A minibinder against a GAF domain-containing protein

One phenylalanine on a target helix stands out in this site, because both aromatic residues of the starting binder's N-terminal loop rest against it. The target is a GAF domain-containing protein. The 64-residue minibinder also lays its first helix along the target's N-terminal helix, where leucines lie among charged side chains. All structures and binding outcomes described here are computed, and none is measured.

Target sequence: MNETIKSKENYELVQLKIESLLEDESDWVSAMATVVSELHNNFSHFNWTGFYRVTSPSLLKIGPYQGTHGCLTIPFSKGICGAAAREKQTQLVPDVHEREDHIACSSSTLSEIVIPVLDSNQNVLAVLDIDSDTENAFSSFDKDFLEKLCKYLGKKYS

Starting binder: DYSDFADTNNAGLTPAQRDQKKMARIARMLELESEKLARDPGDTEARRSYDADLRTYNELAARQ

Each variant is made from and compared with the parent, meaning the best design so far. Swaps always refer to binder residues.

Variant 1. Arg28→Phe + Lys36→His alters helix 1, where Arg28 forms a salt bridge with target Glu12 and lies against Leu16, and Lys36 hydrogen-bonds to target Asn10. This binder is predicted to bind far less avidly than the parent, which is retained. It cannot be placed reliably on the target, so its new contacts are unknown. Loss of the two polar links is a plausible cause, but neither swap is tested alone.

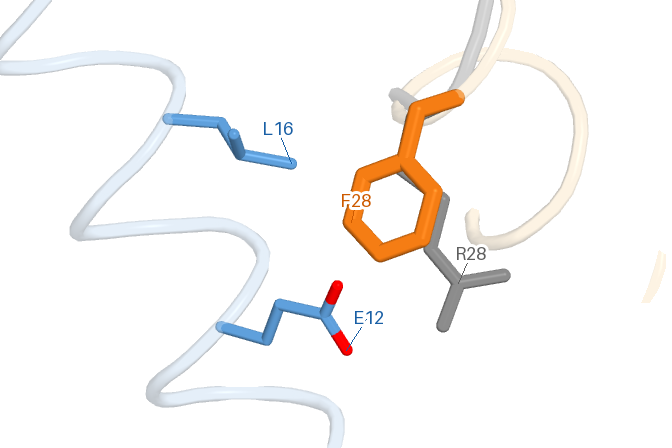
Arg28→Phe near target Glu12 and Leu16, with the variant laid onto the parent's pose, the old side chain in gray, the new one in orange and target residues in blue. In every panel, a dashed line is a polar contact in that particular model; some don't hold up in repeat predictions, and the text doesn't count them.

Variant 2. Asp1→Glu + Tyr2→Phe + Met29→Leu spans the loop and helix 1. Asp1 grazes target Lys148, while Tyr2 rests on target Lys8, Tyr11, Phe141 and Phe145 and has a backbone hydrogen bond with Lys148. Met29 covers target Leu13, Leu16 and Lys17. The computed effect on binding is unfavorable, and the parent stands. Glu1 pairs with target Lys8, and Phe2 keeps its aromatic neighbors while its backbone bond moves to target Asp144. Leu29 fails to reach target Leu13, which binder Glu33 also releases, so uncovering that leucine may contribute.

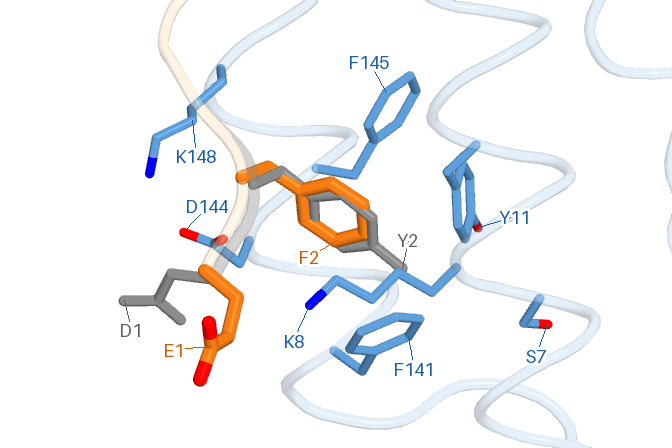
Tyr2→Phe + Asp1→Glu among target Lys8, Tyr11, Phe141, Asp144, Phe145 and Lys148.

Variant 3. Arg25→Asn shortens a helix 1 residue that lies across target Leu16, Glu19 and Ser20, hydrogen-bonds to Ser20 and pairs with Glu23. Modelled binding persists essentially unchanged, and the swap is not adopted. Asn25 only brushes target Leu16, but binder Glu33 gains a salt bridge with target Lys17 and binder Lys36 settles against target Leu13. These gains may compensate, or the arginine may contribute less than its contacts suggest.

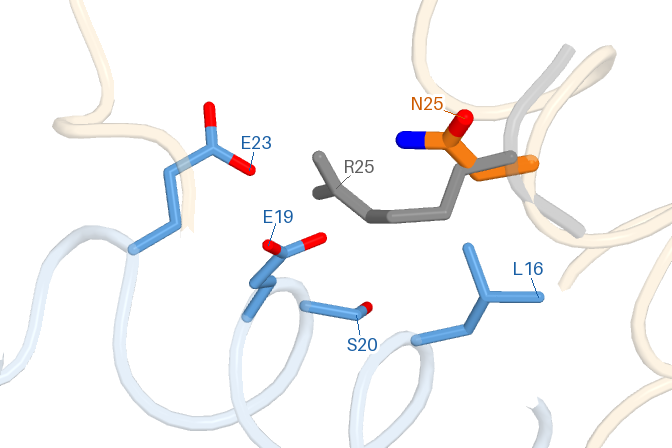
Arg25→Asn beside target Leu16, Glu19, Ser20 and Glu23.

Variant 4. Leu32→Ile moves the branch point of a helix 1 side chain that sits on target Glu12 and Leu13. The predicted association seems to hold, and the parent keeps its leucine. Ile32 preserves both contacts and also reaches target Glu9, suggesting that either shape of this hydrophobic side chain can cover the patch.

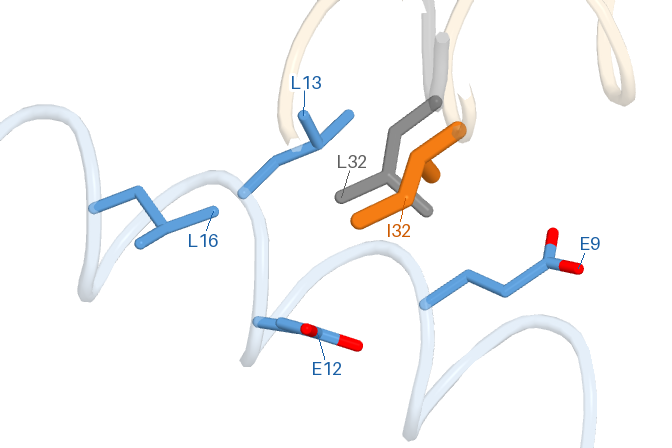
Leu32→Ile facing target Glu9, Glu12, Leu13 and Leu16.

Variant 5. Tyr2→Leu + Ser49→Asp replaces the loop tyrosine that meets target Lys8, Tyr11, Phe141 and Phe145, along with a helix 2 serine that scarcely reaches target Lys17. Affinity is estimated to be higher than the parent's, and both swaps are carried forward. Leu2 stays against the three target rings but leaves Lys8, while Asp49 forms a salt bridge with target Lys17. Binder Lys36 loses its hydrogen bond to target Asn10. A better fit of leucine among the rings, the new charge pair, or both could explain the gain.

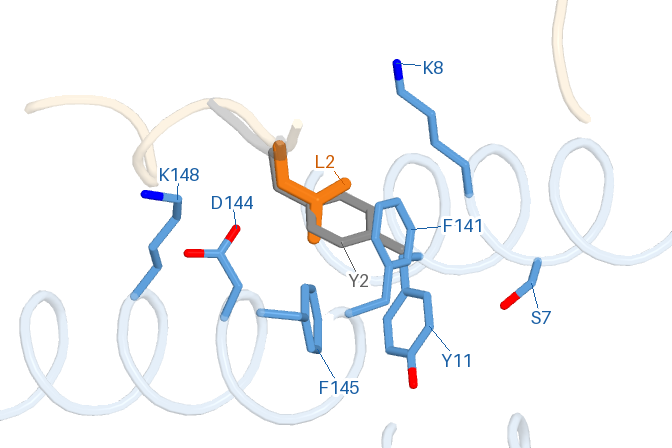
Tyr2→Leu among target Lys8, Tyr11, Phe141, Phe145 and Lys148.

Variant 6. Arg25→Leu + Glu35→Asp changes two helix 1 residues. Arg25 spans target Leu16, Glu19, Ser20 and Glu23, and Glu35 sits near the like charge of target Glu9. Binding is predicted to weaken, so the parent is kept. Leu25 touches only target Ser20, Asp35 has no lasting partner, and binder Leu32 loses a contact with target Glu9. Since asparagine is tolerated at position 25, losing the arginine is an incomplete explanation. Leucine may suit this polar edge poorly, or the aspartate may carry the cost.

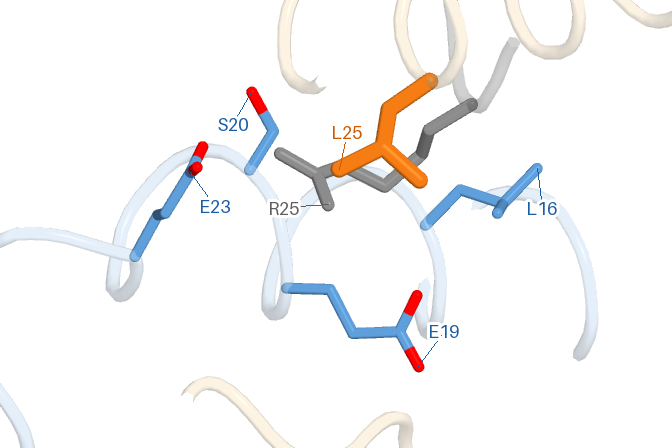
Arg25→Leu beside target Leu16, Glu19, Ser20 and Glu23.

Variant 7. Glu35→Arg reverses the charge of the helix 1 residue next to target Glu9. This binder is expected to bind more avidly than the parent and takes its place. Arg35 forms a salt bridge with that glutamate. The gain belongs to this single swap and probably reflects relief of the repulsion between two carboxylates, perhaps aided by the new attraction.

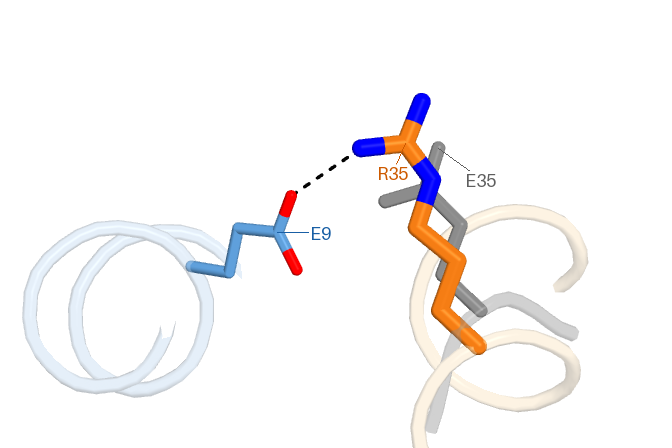
Glu35→Arg opposite target Glu9.

Variant 8. Asn10→Val + Arg28→Gln + Met29→Phe alters the loop and the middle of helix 1. Binder Asn10 hydrogen-bonds to target Glu23, Arg28 engages target Glu12 and Leu16, and Met29 covers target Leu13, Leu16 and Lys17. The computed effect on binding is strongly unfavorable, and the swaps are dropped. Val10 lies against target Glu23 and Asp24, Gln28 retains only target Leu16, and Phe29 keeps the methionine's neighbors. Binder Asp7 gains a salt bridge with target Lys156, but Leu32 and Arg35 lose target Glu9, and Arg39 leaves target Lys6. The missing Glu12 salt bridge and a bulky ring at position 29 may together unseat the helix.

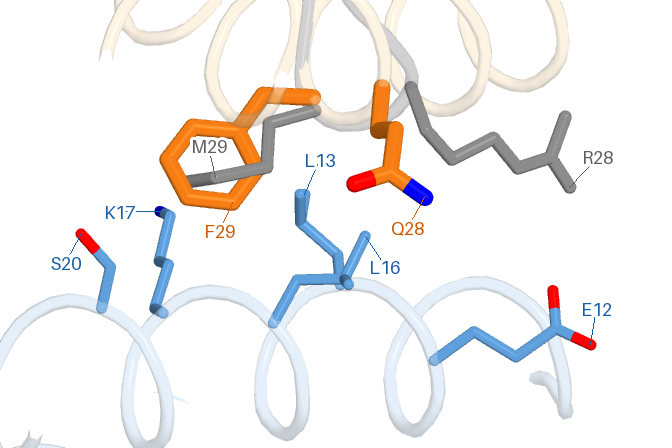
Met29→Phe + Arg28→Gln against target Glu12, Leu13, Leu16, Lys17 and Ser20.

Variant 9. Lys22→Arg + Glu45→Phe + Asp49→Ser involves both helices. In helix 1, Lys22 grazes target Glu23; in helix 2, Glu45 grazes target Asn41 and Asp49 pairs with target Lys17. Modelled binding improves, and this variant becomes the parent. Phe45 lies against target Glu38, Asn41 and Asn42, whereas Arg22 and the restored Ser49 make only marginal contact. Binder Asp7 also engages target Tyr152 and Lys156. The ring plausibly helps by burying more surface, although no swap is isolated. The salt bridge from position 49 appears dispensable here.

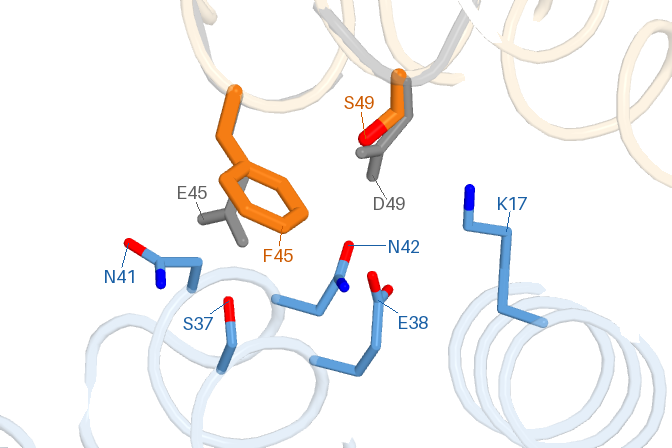
Glu45→Phe + Asp49→Ser near target Lys17, Glu38, Asn41 and Asn42, with the old binder laid onto the new pose.

Variant 10. Arg35→Ile puts an uncharged side chain in place of the helix 1 arginine paired with target Glu9. The predicted association seems to hold, and the parent is unchanged. Ile35 hardly reaches the glutamate. Elsewhere, binder Asp4 pairs with target Lys148 and Leu2 loses target Tyr11. Read with variant 7, this suggests that avoiding a negative charge at position 35 matters more than making a salt bridge.

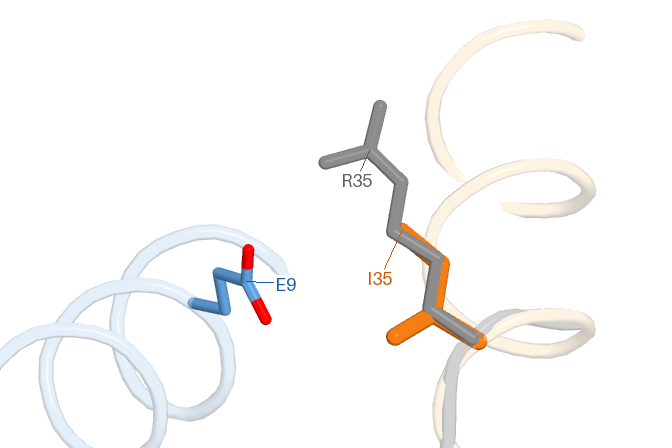
Arg35→Ile opposite target Glu9.

Variant 11. Asp7→Ala trims a loop residue that hydrogen-bonds to target Tyr152 and forms a salt bridge with Lys156. Affinity is estimated to be close to the parent's, and the swap is not kept. Ala7 makes no persistent contact, while binder Asp4 pairs with target Lys148. One charge pair may substitute for another, or competition from water may make these links worth little.

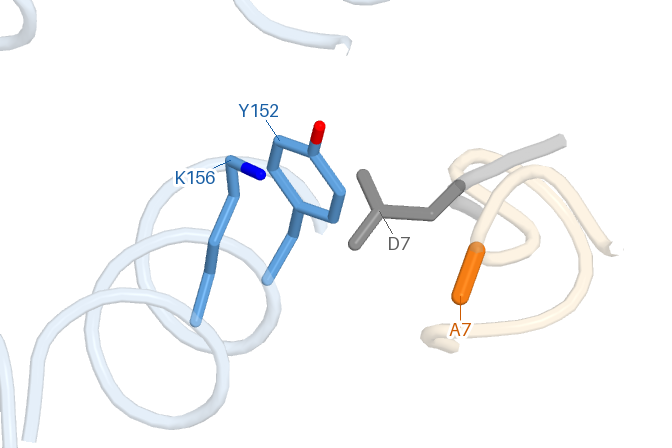
Asp7→Ala near target Tyr152 and Lys156.

Variant 12. Ser3→Glu + Arg39→Asp introduces two acids. In the loop, Ser3 makes backbone and side-chain hydrogen bonds with target Gln15; in helix 1, Arg39 leans on target Lys6 and pairs with Glu9. Binding is predicted to be about the same, and the parent stands. Glu3 keeps the backbone bond, and Asp39 pairs with target Lys6. Binder Leu2 loses its backbone bond with target Lys148, and Arg18 its salt bridges with target Glu23 and Asp24. Position 39 probably accepts either charge because the target offers a partner for each.

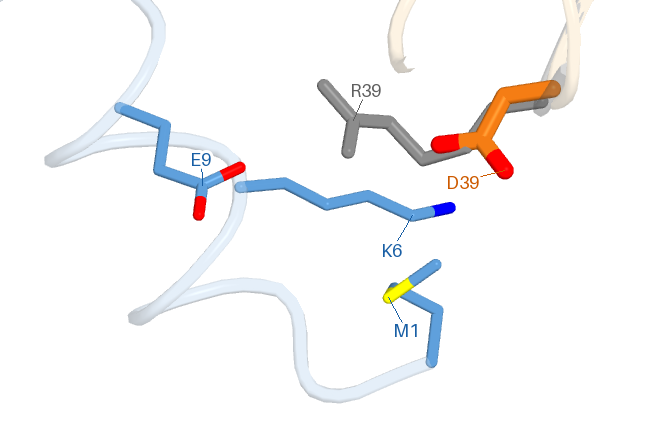
Arg39→Asp beside target Met1, Lys6 and Glu9.

Variant 13. Leu32→Ala + Lys36→Phe + Asp40→Met changes helix 1 and the following loop. Leu32 sits on target Glu9, Glu12 and Leu13, Lys36 hydrogen-bonds to target Asn10 and Asn42, and Asp40 has no stable partner. This binder is expected to bind far less avidly than the parent and is discarded. Ala32 only skims target Leu13 and Leu16, Phe36 rests on target Asn10 and Leu13, and Met40 stays free. Binder Arg39 gains a hydrogen bond to target Asn10, but Arg28 loses its salt bridge with target Glu12 and Met29 leaves target Leu13. A gap at position 32 and the lost lysine bonds may loosen the center of the interface.

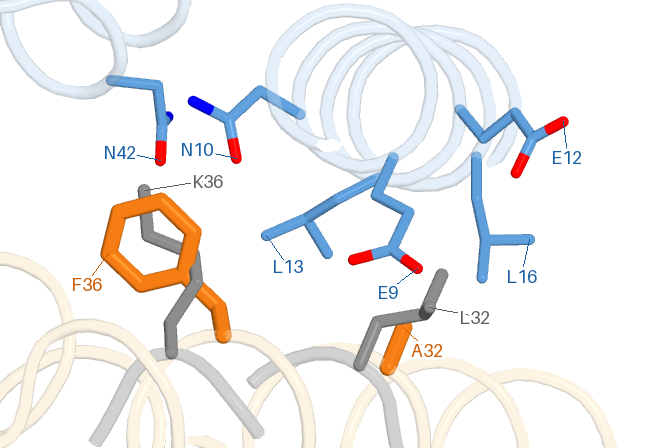
Lys36→Phe + Leu32→Ala against target Glu9, Asn10, Glu12, Leu13, Leu16 and Asn42.

Variant 14. Asn10→Gln + Leu32→Val lengthens the loop residue bonded to target Glu23 and shortens the helix residue on target Glu9, Glu12 and Leu13. The computed effect on binding is unfavorable, and the parent is retained. Gln10 finds no steady partner, although binder Thr8 and Asn9 pick up hydrogen bonds with target Glu23 and Asp24. Val32 no longer reaches target Glu12. Too little bulk at position 32 would fit the isoleucine and alanine results, but a cost from Gln10 cannot be excluded.

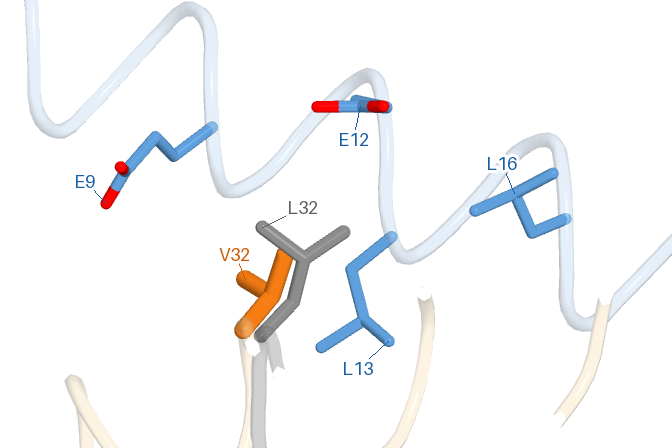
Leu32→Val facing target Glu9, Glu12, Leu13 and Leu16.

Variant 15. Phe5→Tyr + Arg18→Asn adds a hydroxyl to the loop ring lodged among target Gln15, Ile18, Glu19, Phe145, Lys148, Leu149 and Tyr152. It also replaces the helix 1 arginine paired with target Glu23 and Asp24. Modelled binding is essentially unchanged, and neither swap is adopted. Tyr5 keeps the same neighbors, suggesting that the pocket accepts either ring. Asn18 makes no lasting contact and binder Asp7 releases target Tyr152 and Lys156, losses perhaps offset as Arg22 pairs with target Asp24 and Arg25 meets target Glu19.

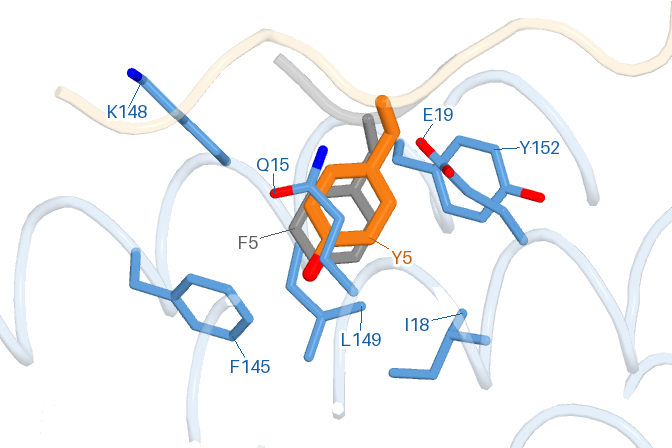
Phe5→Tyr among target Gln15, Ile18, Glu19, Phe145, Lys148, Leu149 and Tyr152.

Variant 16. Asp7→Gly removes the loop side chain that engages target Tyr152 and Lys156. The predicted association seems to hold, leaving the parent in place. Gly7 just brushes target Tyr152, and binder Asp4 again pairs with target Lys148. As with alanine, the aspartate's contacts appear replaceable.

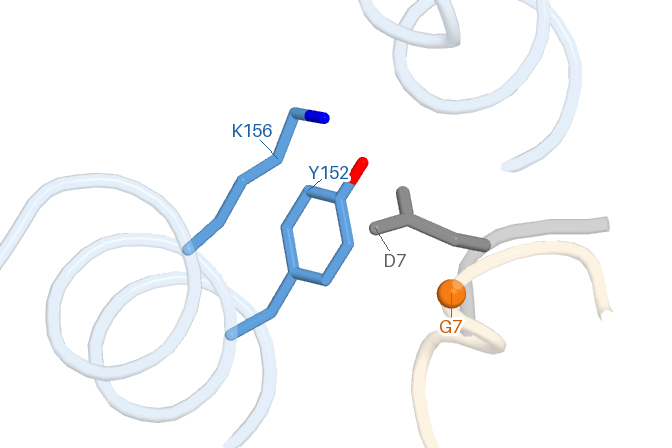
Asp7→Gly near target Tyr152 and Lys156.

The best design overall is variant 9, which differs from the start by Tyr2→Leu + Lys22→Arg + Glu35→Arg + Glu45→Phe. It is predicted to bind far better than the starting binder, and its interface is modelled with confidence.

Final binder: DLSDFADTNNAGLTPAQRDQKRMARIARMLELESRKLARDPGDTFARRSYDADLRTYNELAARQ

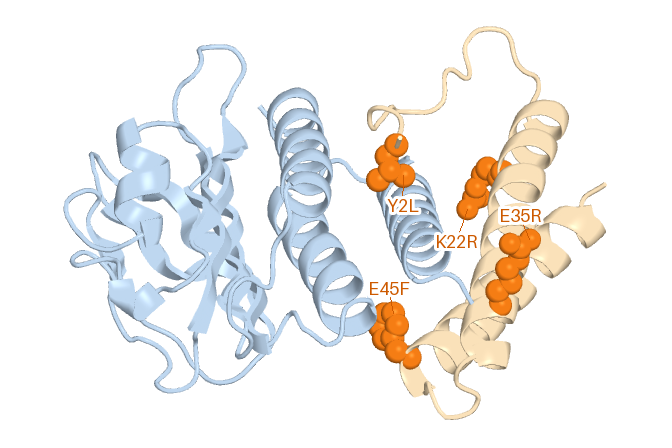
The whole final complex, with the target in pale blue, the binder in pale orange and the side chains that differ from the start as orange spheres.

The predictions favor a binder with two hydrophobic anchors. In the loop, an aromatic residue at position 5 fills the pocket around target Ile18, Phe145 and Leu149, with Leu2 on the neighboring rings and backbone hydrogen bonds to target Gln15 and Glu19. In helix 1, Met29 and a leucine or isoleucine at position 32 cover the patch around target Leu13, flanked by Arg28 on target Glu12 and Lys36 near target Asn10. The evidence for positions 28, 29 and 36 comes only from combined swaps, as does that for Leu2 and for Phe45, which extends the interface to target Glu38, Asn41 and Asn42.

The clearest predicted preference is for a positive or uncharged residue at position 35, opposite target Glu9, where an acid is best avoided. The predictions also disfavor combinations that shrink position 32 or replace Arg28, Met29 or Lys36. Polar contacts from binder positions 3, 7, 18 and 39 appear more forgiving, and position 25 tolerates asparagine.